# Nanobody substitutions against a Bacillus LytR/AlgR family response regulator transcription factor

Target sequence: MNKLKVMILESDISDLYRLVNLVNSISELELVFATTRAEELLKEINTNKFDIAILDLSISNTYGFEVAEFLTINYPNVKIIFISSYIEFGIRAYKYYPEDYLVKPINVFRLNQTVKRIMSHAFNFYKSKKIVIKNKGLSKFIDIEDINYIEKKKDNTKIHLVNEEIIGAPGA

Starting nanobody, numbered sequentially like the target: EVQLVESGGGLVQAGESLRLSCAASGSISNIFSYGWYRQPPGKQREGVAAIFRDDDTHYAESVKGRFAISKANAKNTVYLQMNSLRPEDTAVYYCKVRKNFKDYWGQGTQVTVSS

A model of the two together, with the target as the first chain:
Amino acid sequence: MNKLKVMILESDISDLYRLVNLVNSISELELVFATTRAEELLKEINTNKFDIAILDLSISNTYGFEVAEFLTINYPNVKIIFISSYIEFGIRAYKYYPEDYLVKPINVFRLNQTVKRIMSHAFNFYKSKKIVIKNKGLSKFIDIEDINYIEKKKDNTKIHLVNEEIIGAPGA
Amino acid sequence: EVQLVESGGGLVQAGESLRLSCAASGSISNIFSYGWYRQPPGKQREGVAAIFRDDDTHYAESVKGRFAISKANAKNTVYLQMNSLRPEDTAVYYCKVRKNFKDYWGQGTQVTVSS
Repeated sequence: MNKLKVMILESDISDLYRLVNLVNSISELELVFATTRAEELLKEINTNKFDIAILDLSISNTYGFEVAEFLTINYPNVKIIFISSYIEFGIRAYKYYPEDYLVKPINVFRLNQTVKRIMSHAFNFYKSKKIVIKNKGLSKFIDIEDINYIEKKKDNTKIHLVNEEIIGAPGA
Repeated sequence: EVQLVESGGGLVQAGESLRLSCAASGSISNIFSYGWYRQPPGKQREGVAAIFRDDDTHYAESVKGRFAISKANAKNTVYLQMNSLRPEDTAVYYCKVRKNFKDYWGQGTQVTVSS
């Protein structure tokens, strides 16, 4: 099972350690990087693949919103989870289409609910990258990334895979 | 580089008002946010108000309803209107600009509120 890779930006060191422990307690997650400084996170974003960004928000530090803006523009597939002690940031946070906005203190059940929702969407996206070929009453699933090119003849379509395998599809 | 010049500080009586100004110059395109911060005597610097480039505003709980942040884009200037001032508002007030994940700070302006 592929784990979701997580990066954390949390300006309070005590809360950062709490988040690290929470993330490490969830088997579906793999912590990639955790920091109190936005500059360090941005370097890791540009050099490592990851699936989830957990971002702290406060009035004294607007780094979380700036990182969220950067992610929505440059890494739109990354899922954003905001955390904050302040409910009033929720309206502004919505503009970044986050998966969740969690109010501190954060409990593992709330975080786990969000992770399970993200996992459900990831599985559906993975499955939607496949096409179904029906031939002689059998169904075969082909990953779109495995298709090299498609050759069309009168009554037959031949799908050439990148591994040089050829799959016939009547009619289509 | 962004350069910031604050003005408008001074000595006032409790209940009075002041308006702080912060003029930004230099490389001022794509500013993410402006902020006002303050450092009371013997205390750490704390956030007071922020305004984002889309004009959304946020305030510390201690100043809500009394302070208002605004900006004049044509002048590249951000303002802090401070009403109903209290002695505990006494501090050095700093303007901050956030651009390209970097903070730029002004030199600060003193606000003193006497009882």

All structures and outcomes here are computed rather than measured, so every statement about binding is a prediction.

## His58 to Phe

What does His58 to Phe do in the nanobody's CDR2?

Prediction: The mutant ranks far better and becomes the current lead. The starting design has no reliable modelled placement, whereas Phe58 rests against the target's Phe89 and Arg92. A nonpolar ring probably suits this aromatic neighbour and arginine's flat face better than histidine does.

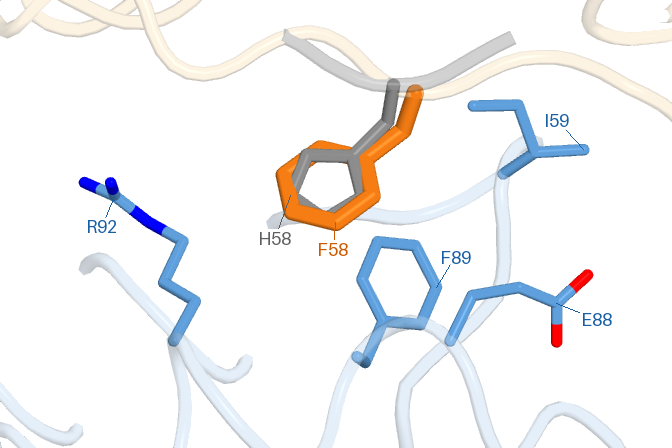
His58 to Phe beside target Ile59, Glu88, Phe89 and Arg92, with the old side chain gray, the new one orange and target residues blue. Dashes in these pictures mark polar contacts in a single prediction; the text counts only contacts that most of the models share.

## Phe32 to Tyr and Phe52 to Tyr

What follows from adding hydroxyls at Phe32 in CDR1 and Phe52 in CDR2?

Prediction: The mutant ranks far worse. In the lead, Phe32 meets the target's Phe65, Glu66 and Glu69, while Phe52 meets its Thr62, Phe65 and Arg92. With both tyrosines, the complex cannot be modelled confidently. Burying a hydroxyl may be costly, but either substitution could be responsible.

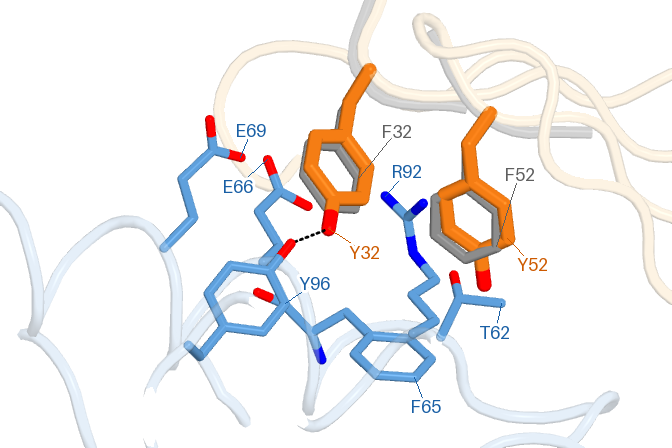
Phe32 to Tyr and Phe52 to Tyr, with target Thr62, Phe65, Glu66, Glu69 and Arg92.

## Phe32 to Met and Phe52 to Trp

How do a flexible methionine at 32 and a larger tryptophan at 52 fare?

Prediction: This pair is far inferior by the score. The original rings both touch the target's Phe65, and replacing them again leaves the placement uncertain. Shape may matter as well as hydrophobicity, though the two effects cannot be separated here.

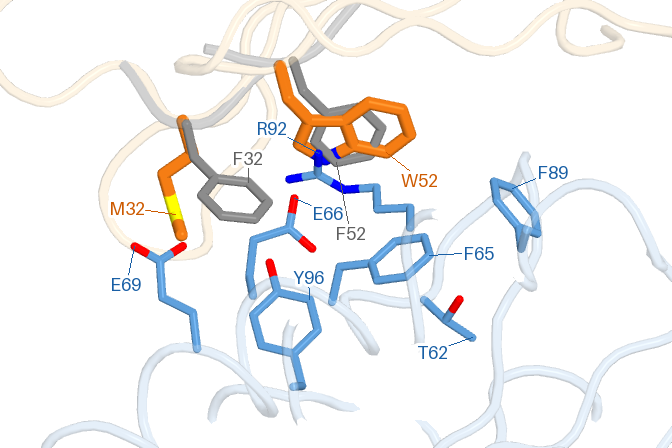
Phe32 to Met and Phe52 to Trp, with target Thr62, Phe65, Glu66, Phe89 and Arg92.

## Asp103 to Leu

What happens when Asp103 in CDR3 becomes leucine?

Prediction: The modelled interface deteriorates. Asp103 lies against the target's Tyr63 and hydrogen bonds to it, while leucine, with no polar side-chain group, only grazes it. That loss seems to outweigh a new backbone hydrogen bond from the binder's Asn100 to target Glu66.

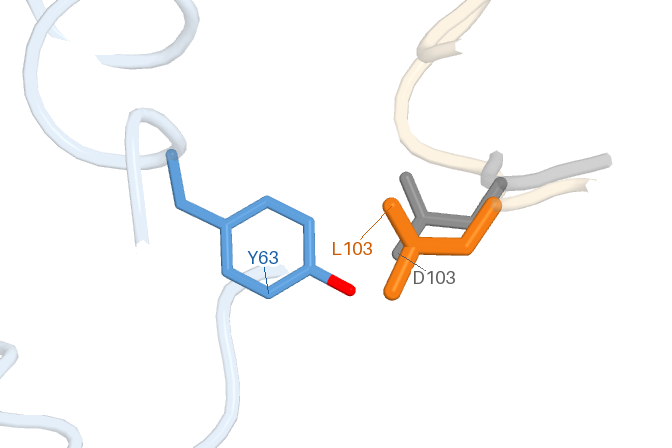
Asp103 to Leu, with target Tyr63.

## Arg98 to Gln and Phe101 to Tyr

How does CDR3 respond to glutamine at 98 together with tyrosine at 101?

Prediction: The mutant outperforms the lead in silico, and both substitutions carry forward. Arg98 forms a salt bridge with target Glu66; Gln98 instead hydrogen bonds to Glu66 and to Thr62, including its backbone, while keeping contact with Tyr63. Tyr101 retains the contacts with target Leu42, Glu66 and Val67 but loses Phe70.

Elsewhere, the binder's Ser33, Phe52 and Phe58 gain contacts with target Thr62, Phe89 and Glu88, respectively. This mutant alone cannot show which substitution helps.

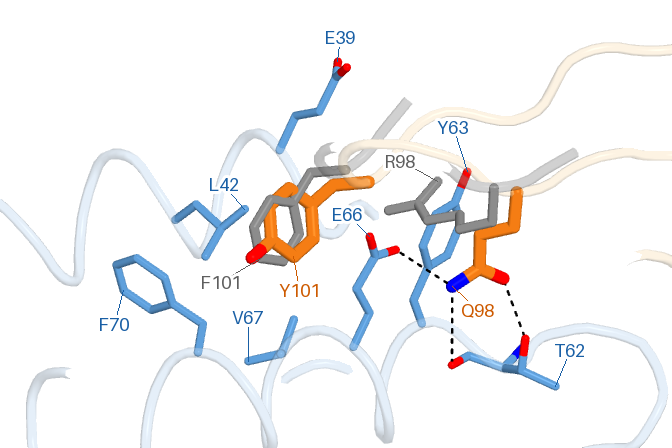
Arg98 to Gln and Phe101 to Tyr, with target Leu42, Thr62, Tyr63, Glu66, Val67 and Phe70.

## Phe32 to Met

What does methionine at CDR1 position 32 do by itself?

Prediction: It ranks far worse. Both side chains touch the target's Phe65 and Glu66, so the contacts do not explain the drop. A rigid ring may simply fit this surface more closely.

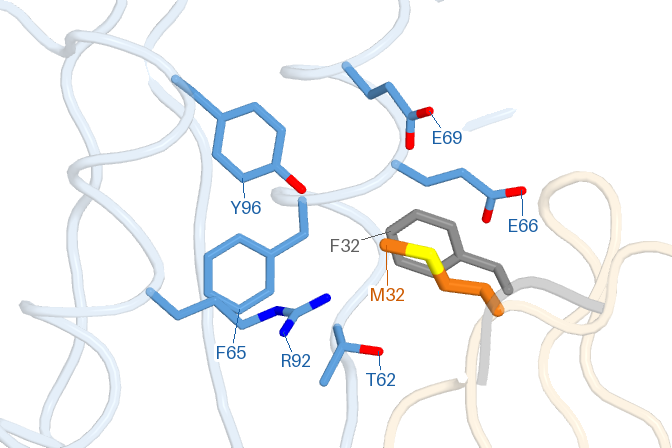
Phe32 to Met, with target Phe65, Glu66 and Glu69.

## Phe52 to Trp and Phe58 to Tyr

What comes of enlarging both CDR2 phenylalanines, to Trp52 and Tyr58?

Prediction: The ranking is about level, and the current lead stays. Trp52 keeps target Phe65, Phe89 and Arg92 but leaves Thr62. Tyr58 keeps Glu88 and Phe89, trading Tyr86 and Arg92 for Ile59. The binder also loses hydrogen bonds from Ser33 and Gly47, and the Lys64 salt bridge to target Glu88.

These positions appear to accept other aromatics, at least together, which suggests Met32 was the larger problem in its pairing with Trp52.

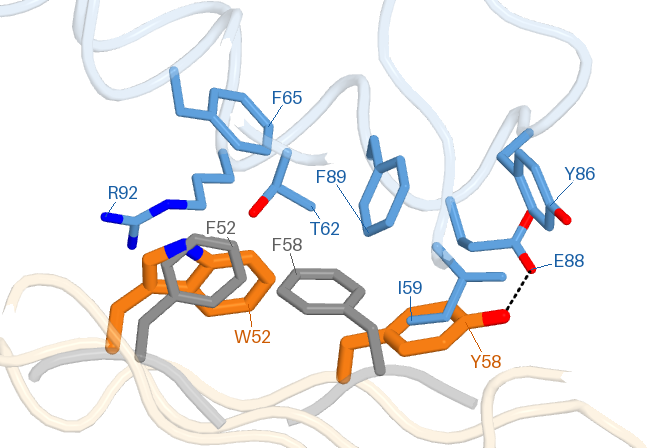
Phe52 to Trp and Phe58 to Tyr, with target Ile59, Phe65, Tyr86, Glu88, Phe89 and Arg92.

## Tyr59 to Ile

How does a branched isoleucine behave in place of CDR2's Tyr59?

Prediction: It underperforms in silico. The binder's Tyr59 hydrogen bonds through its backbone to target Tyr86, whereas isoleucine merely brushes the target's Ile59. The binder's Gly47 also loses its bond to target Ser60, and Phe52 parts from target Phe89. The side chain may influence how the neighbouring backbone sits.

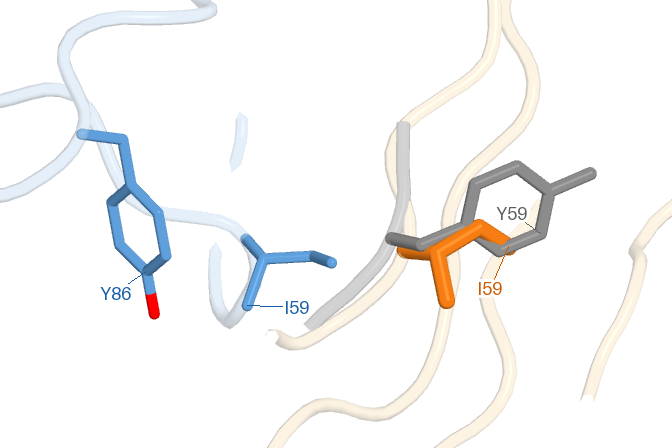
Binder Tyr59 to Ile, with target Ile59 and Tyr86.

## Tyr59 to Arg and Asn100 to Pro

What is the effect of arginine at CDR2 position 59 with proline at CDR3 position 100?

Prediction: The modelled interface deteriorates sharply. Both positions lose backbone hydrogen bonds, 59 to target Tyr86 and 100 to target Glu66. The binder's Ser33, Gln98 and Lys102 lose contacts too. Proline has no backbone NH to donate, a plausible cause at 100, but neither substitution is tested alone.

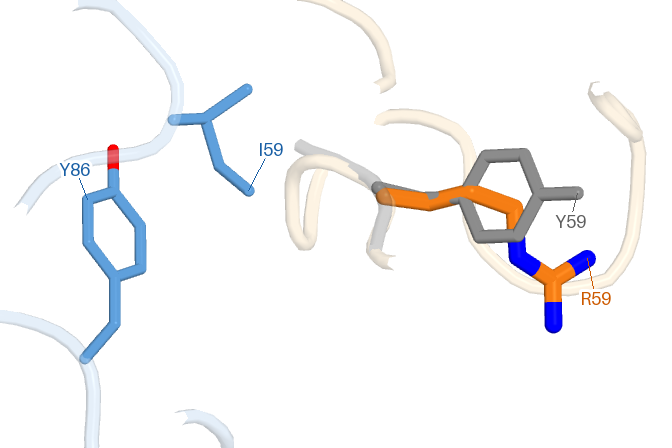
Binder Tyr59 to Arg, with target Ile59 and Tyr86.

## Asp54 to Pro

What if Asp54 in CDR2 becomes proline?

Prediction: The mutant is far inferior by the score. Aspartate forms salt bridges with the target's Arg92 and Lys95, while proline hardly reaches Lys95. The binder's Asp56 gains some packing against Arg92, but Gly47, Lys102 and Asp103 lose contacts. Lost charge and a stiffer loop could both contribute.

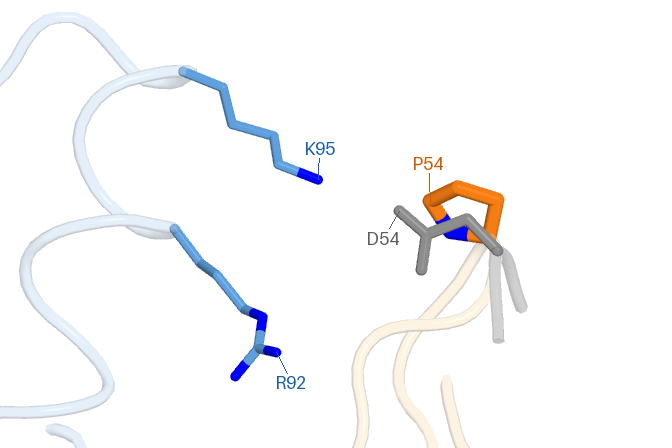
Asp54 to Pro, with target Arg92 and Lys95.

## Ser33 to Val and Asp56 to Asn

How do valine at CDR1 position 33 and asparagine at CDR2 position 56 perform together?

Prediction: They rank far worse. Valine cannot make serine's hydrogen bond to target Thr62, and neutral asparagine gives up the salt bridge to target Arg92. The binder's Phe52 and Lys102 also lose packing. Either polar loss could matter.

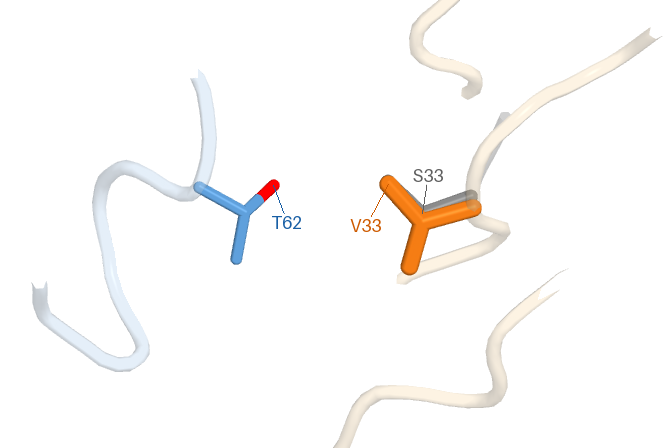
Ser33 to Val, with target Thr62.

## Phe52 to Asp and Tyr101 to Asn

What happens with small polar residues at CDR2 position 52 and CDR3 position 101?

Prediction: The mutant underperforms by a wide margin in silico. In the lead, Phe52 covers target Thr62, Phe65, Phe89 and Arg92, and Tyr101 covers Leu42, Glu66 and Val67. Without these rings no dependable complex emerges, probably because too little hydrophobic surface is buried, though the share of each is unknown.

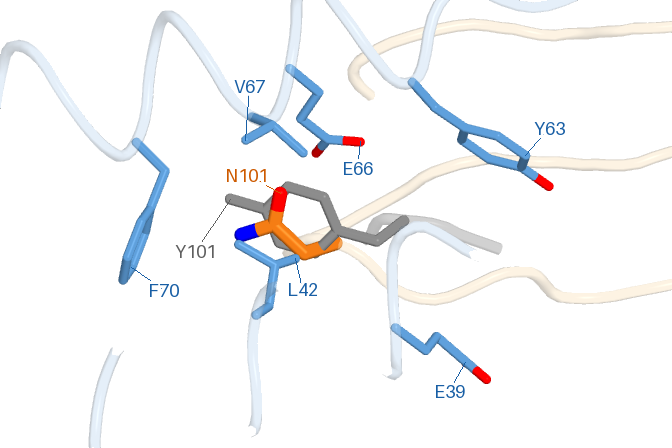
Tyr101 to Asn, with target Leu42, Tyr63, Glu66, Val67 and Phe70.

## Tyr101 to Phe

What does returning CDR3 position 101 to phenylalanine do?

Prediction: The modelled interface improves, making this the current lead. Phe101 regains target Phe70 and keeps Leu42, Val67 and Glu66, including the backbone hydrogen bond. This largely nonpolar patch seems to prefer a ring without a hydroxyl, even though the binder's Ser33 loses its bond to target Thr62 and Gln98 loses its bond to that residue's backbone.

The reversal also isolates Arg98 to Gln as the helpful half of the earlier pair.

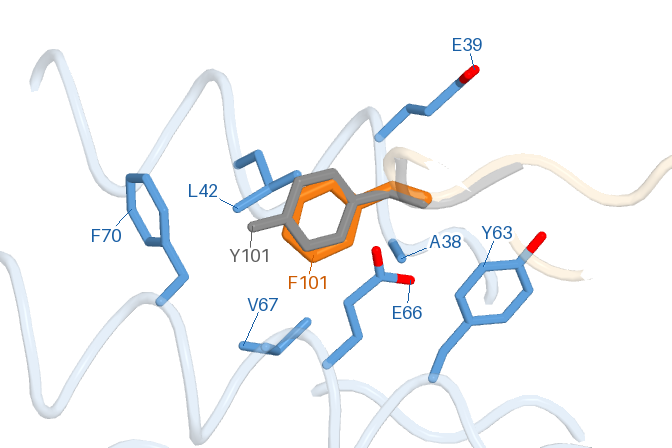
Tyr101 to Phe, with target Leu42, Glu66, Val67 and Phe70.

## Gln98 to His

How does histidine compare with glutamine at CDR3 position 98?

Prediction: Histidine ranks worse. It still touches target Tyr63 and hydrogen bonds to Glu66, but the bond to Thr62 disappears, as does the binder's Asp103 backbone bond to Tyr63. Glutamine's flexible amide seems better able than histidine or arginine to link Thr62 and Glu66.

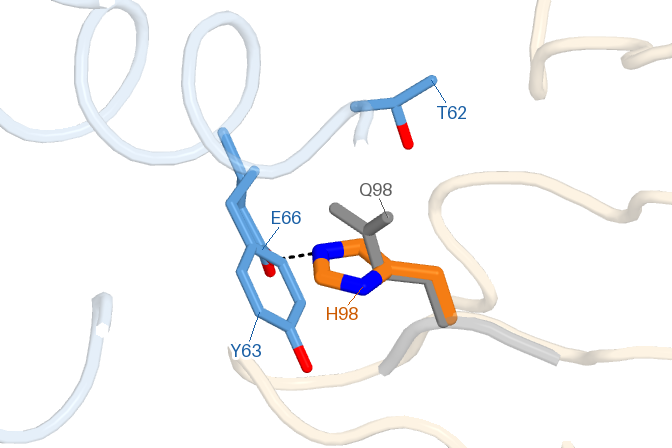
Gln98 to His, with target Thr62, Tyr63 and Glu66.

## Tyr59 to Phe

What changes when CDR2's Tyr59 loses its hydroxyl?

Prediction: The ranking is essentially unchanged, so the lead keeps tyrosine. Phenylalanine preserves the backbone hydrogen bond to target Tyr86, which the isoleucine and arginine mutants lack. The ring therefore appears to matter more than the hydroxyl.

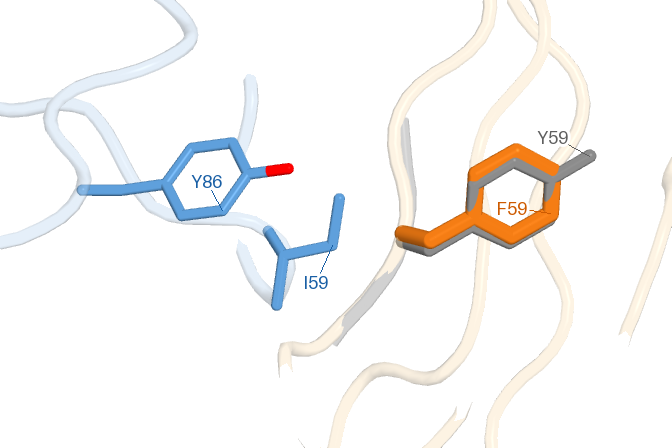
Binder Tyr59 to Phe, with target Ile59 and Tyr86.

## Asp54 to Asn

What does a neutral amide of similar size do at CDR2's Asp54?

Prediction: The modelled interface deteriorates greatly. The salt bridges to target Arg92 and Lys95 vanish, leaving only a faint touch on Lys95. The binder's Phe58 and Tyr59 lose target Tyr86, although its Tyr37 gains a hydrogen bond to the backbone of target Ile59. Since asparagine and proline both fare poorly, the negative charge is probably what counts.

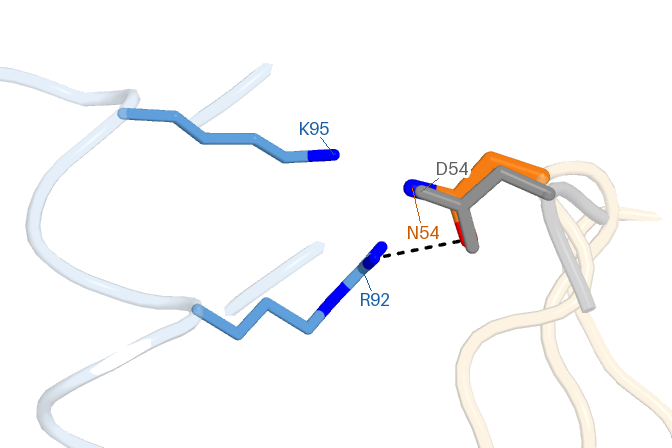
Asp54 to Asn, with target Arg92 and Lys95.

## The overall best design

The best design carries His58 to Phe and Arg98 to Gln. It ranks far better than the start, and its interface is predicted with confidence.

Final sequence: EVQLVESGGGLVQAGESLRLSCAASGSISNIFSYGWYRQPPGKQREGVAAIFRDDDTFYAESVKGRFAISKANAKNTVYLQMNSLRPEDTAVYYCKVQKNFKDYWGQGTQVTVSS

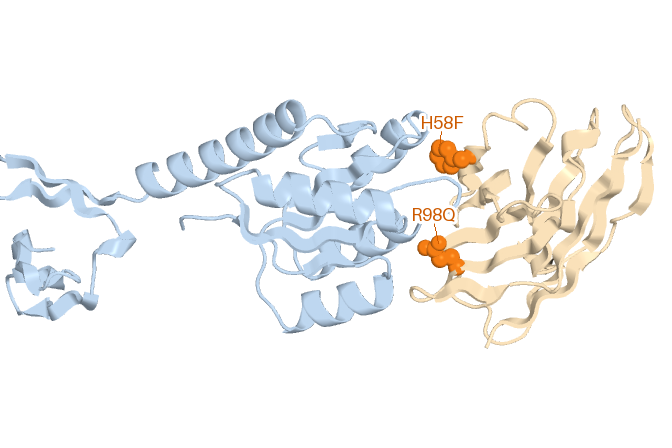
The whole final complex, with the target pale blue, the binder pale orange and side chains that differ from the start as orange spheres.

## What this target wants from a binder

The predictions favor aromatic rings against the target's helices: binder Phe32 and Phe52 at target Phe65, Phe58 at Phe89 and Arg92, and Phe101 at Leu42, Val67 and Phe70. Phenylalanine is preferred at 32 and 101, while Trp52 with Tyr58 is tolerated. At binder position 59, tyrosine or phenylalanine supports the backbone bond to target Tyr86.

They also favor matched polar groups around those rings. Binder Asp54 supplies negative charge to target Arg92 and Lys95, Gln98 links Thr62 and Glu66, and Asp103 bonds to Tyr63. Binder Asp56 pairs with Arg92 as well, though its importance is not isolated.

The substitutions to avoid, by these predictions, are those that neutralize Asp54, replace the rings at 32 or 59 with nonaromatic chains, put leucine at 103, or exchange Gln98 for histidine or arginine. Small polar residues at 52 and 101 and proline at 100 are also suspect, on the evidence of paired substitutions only.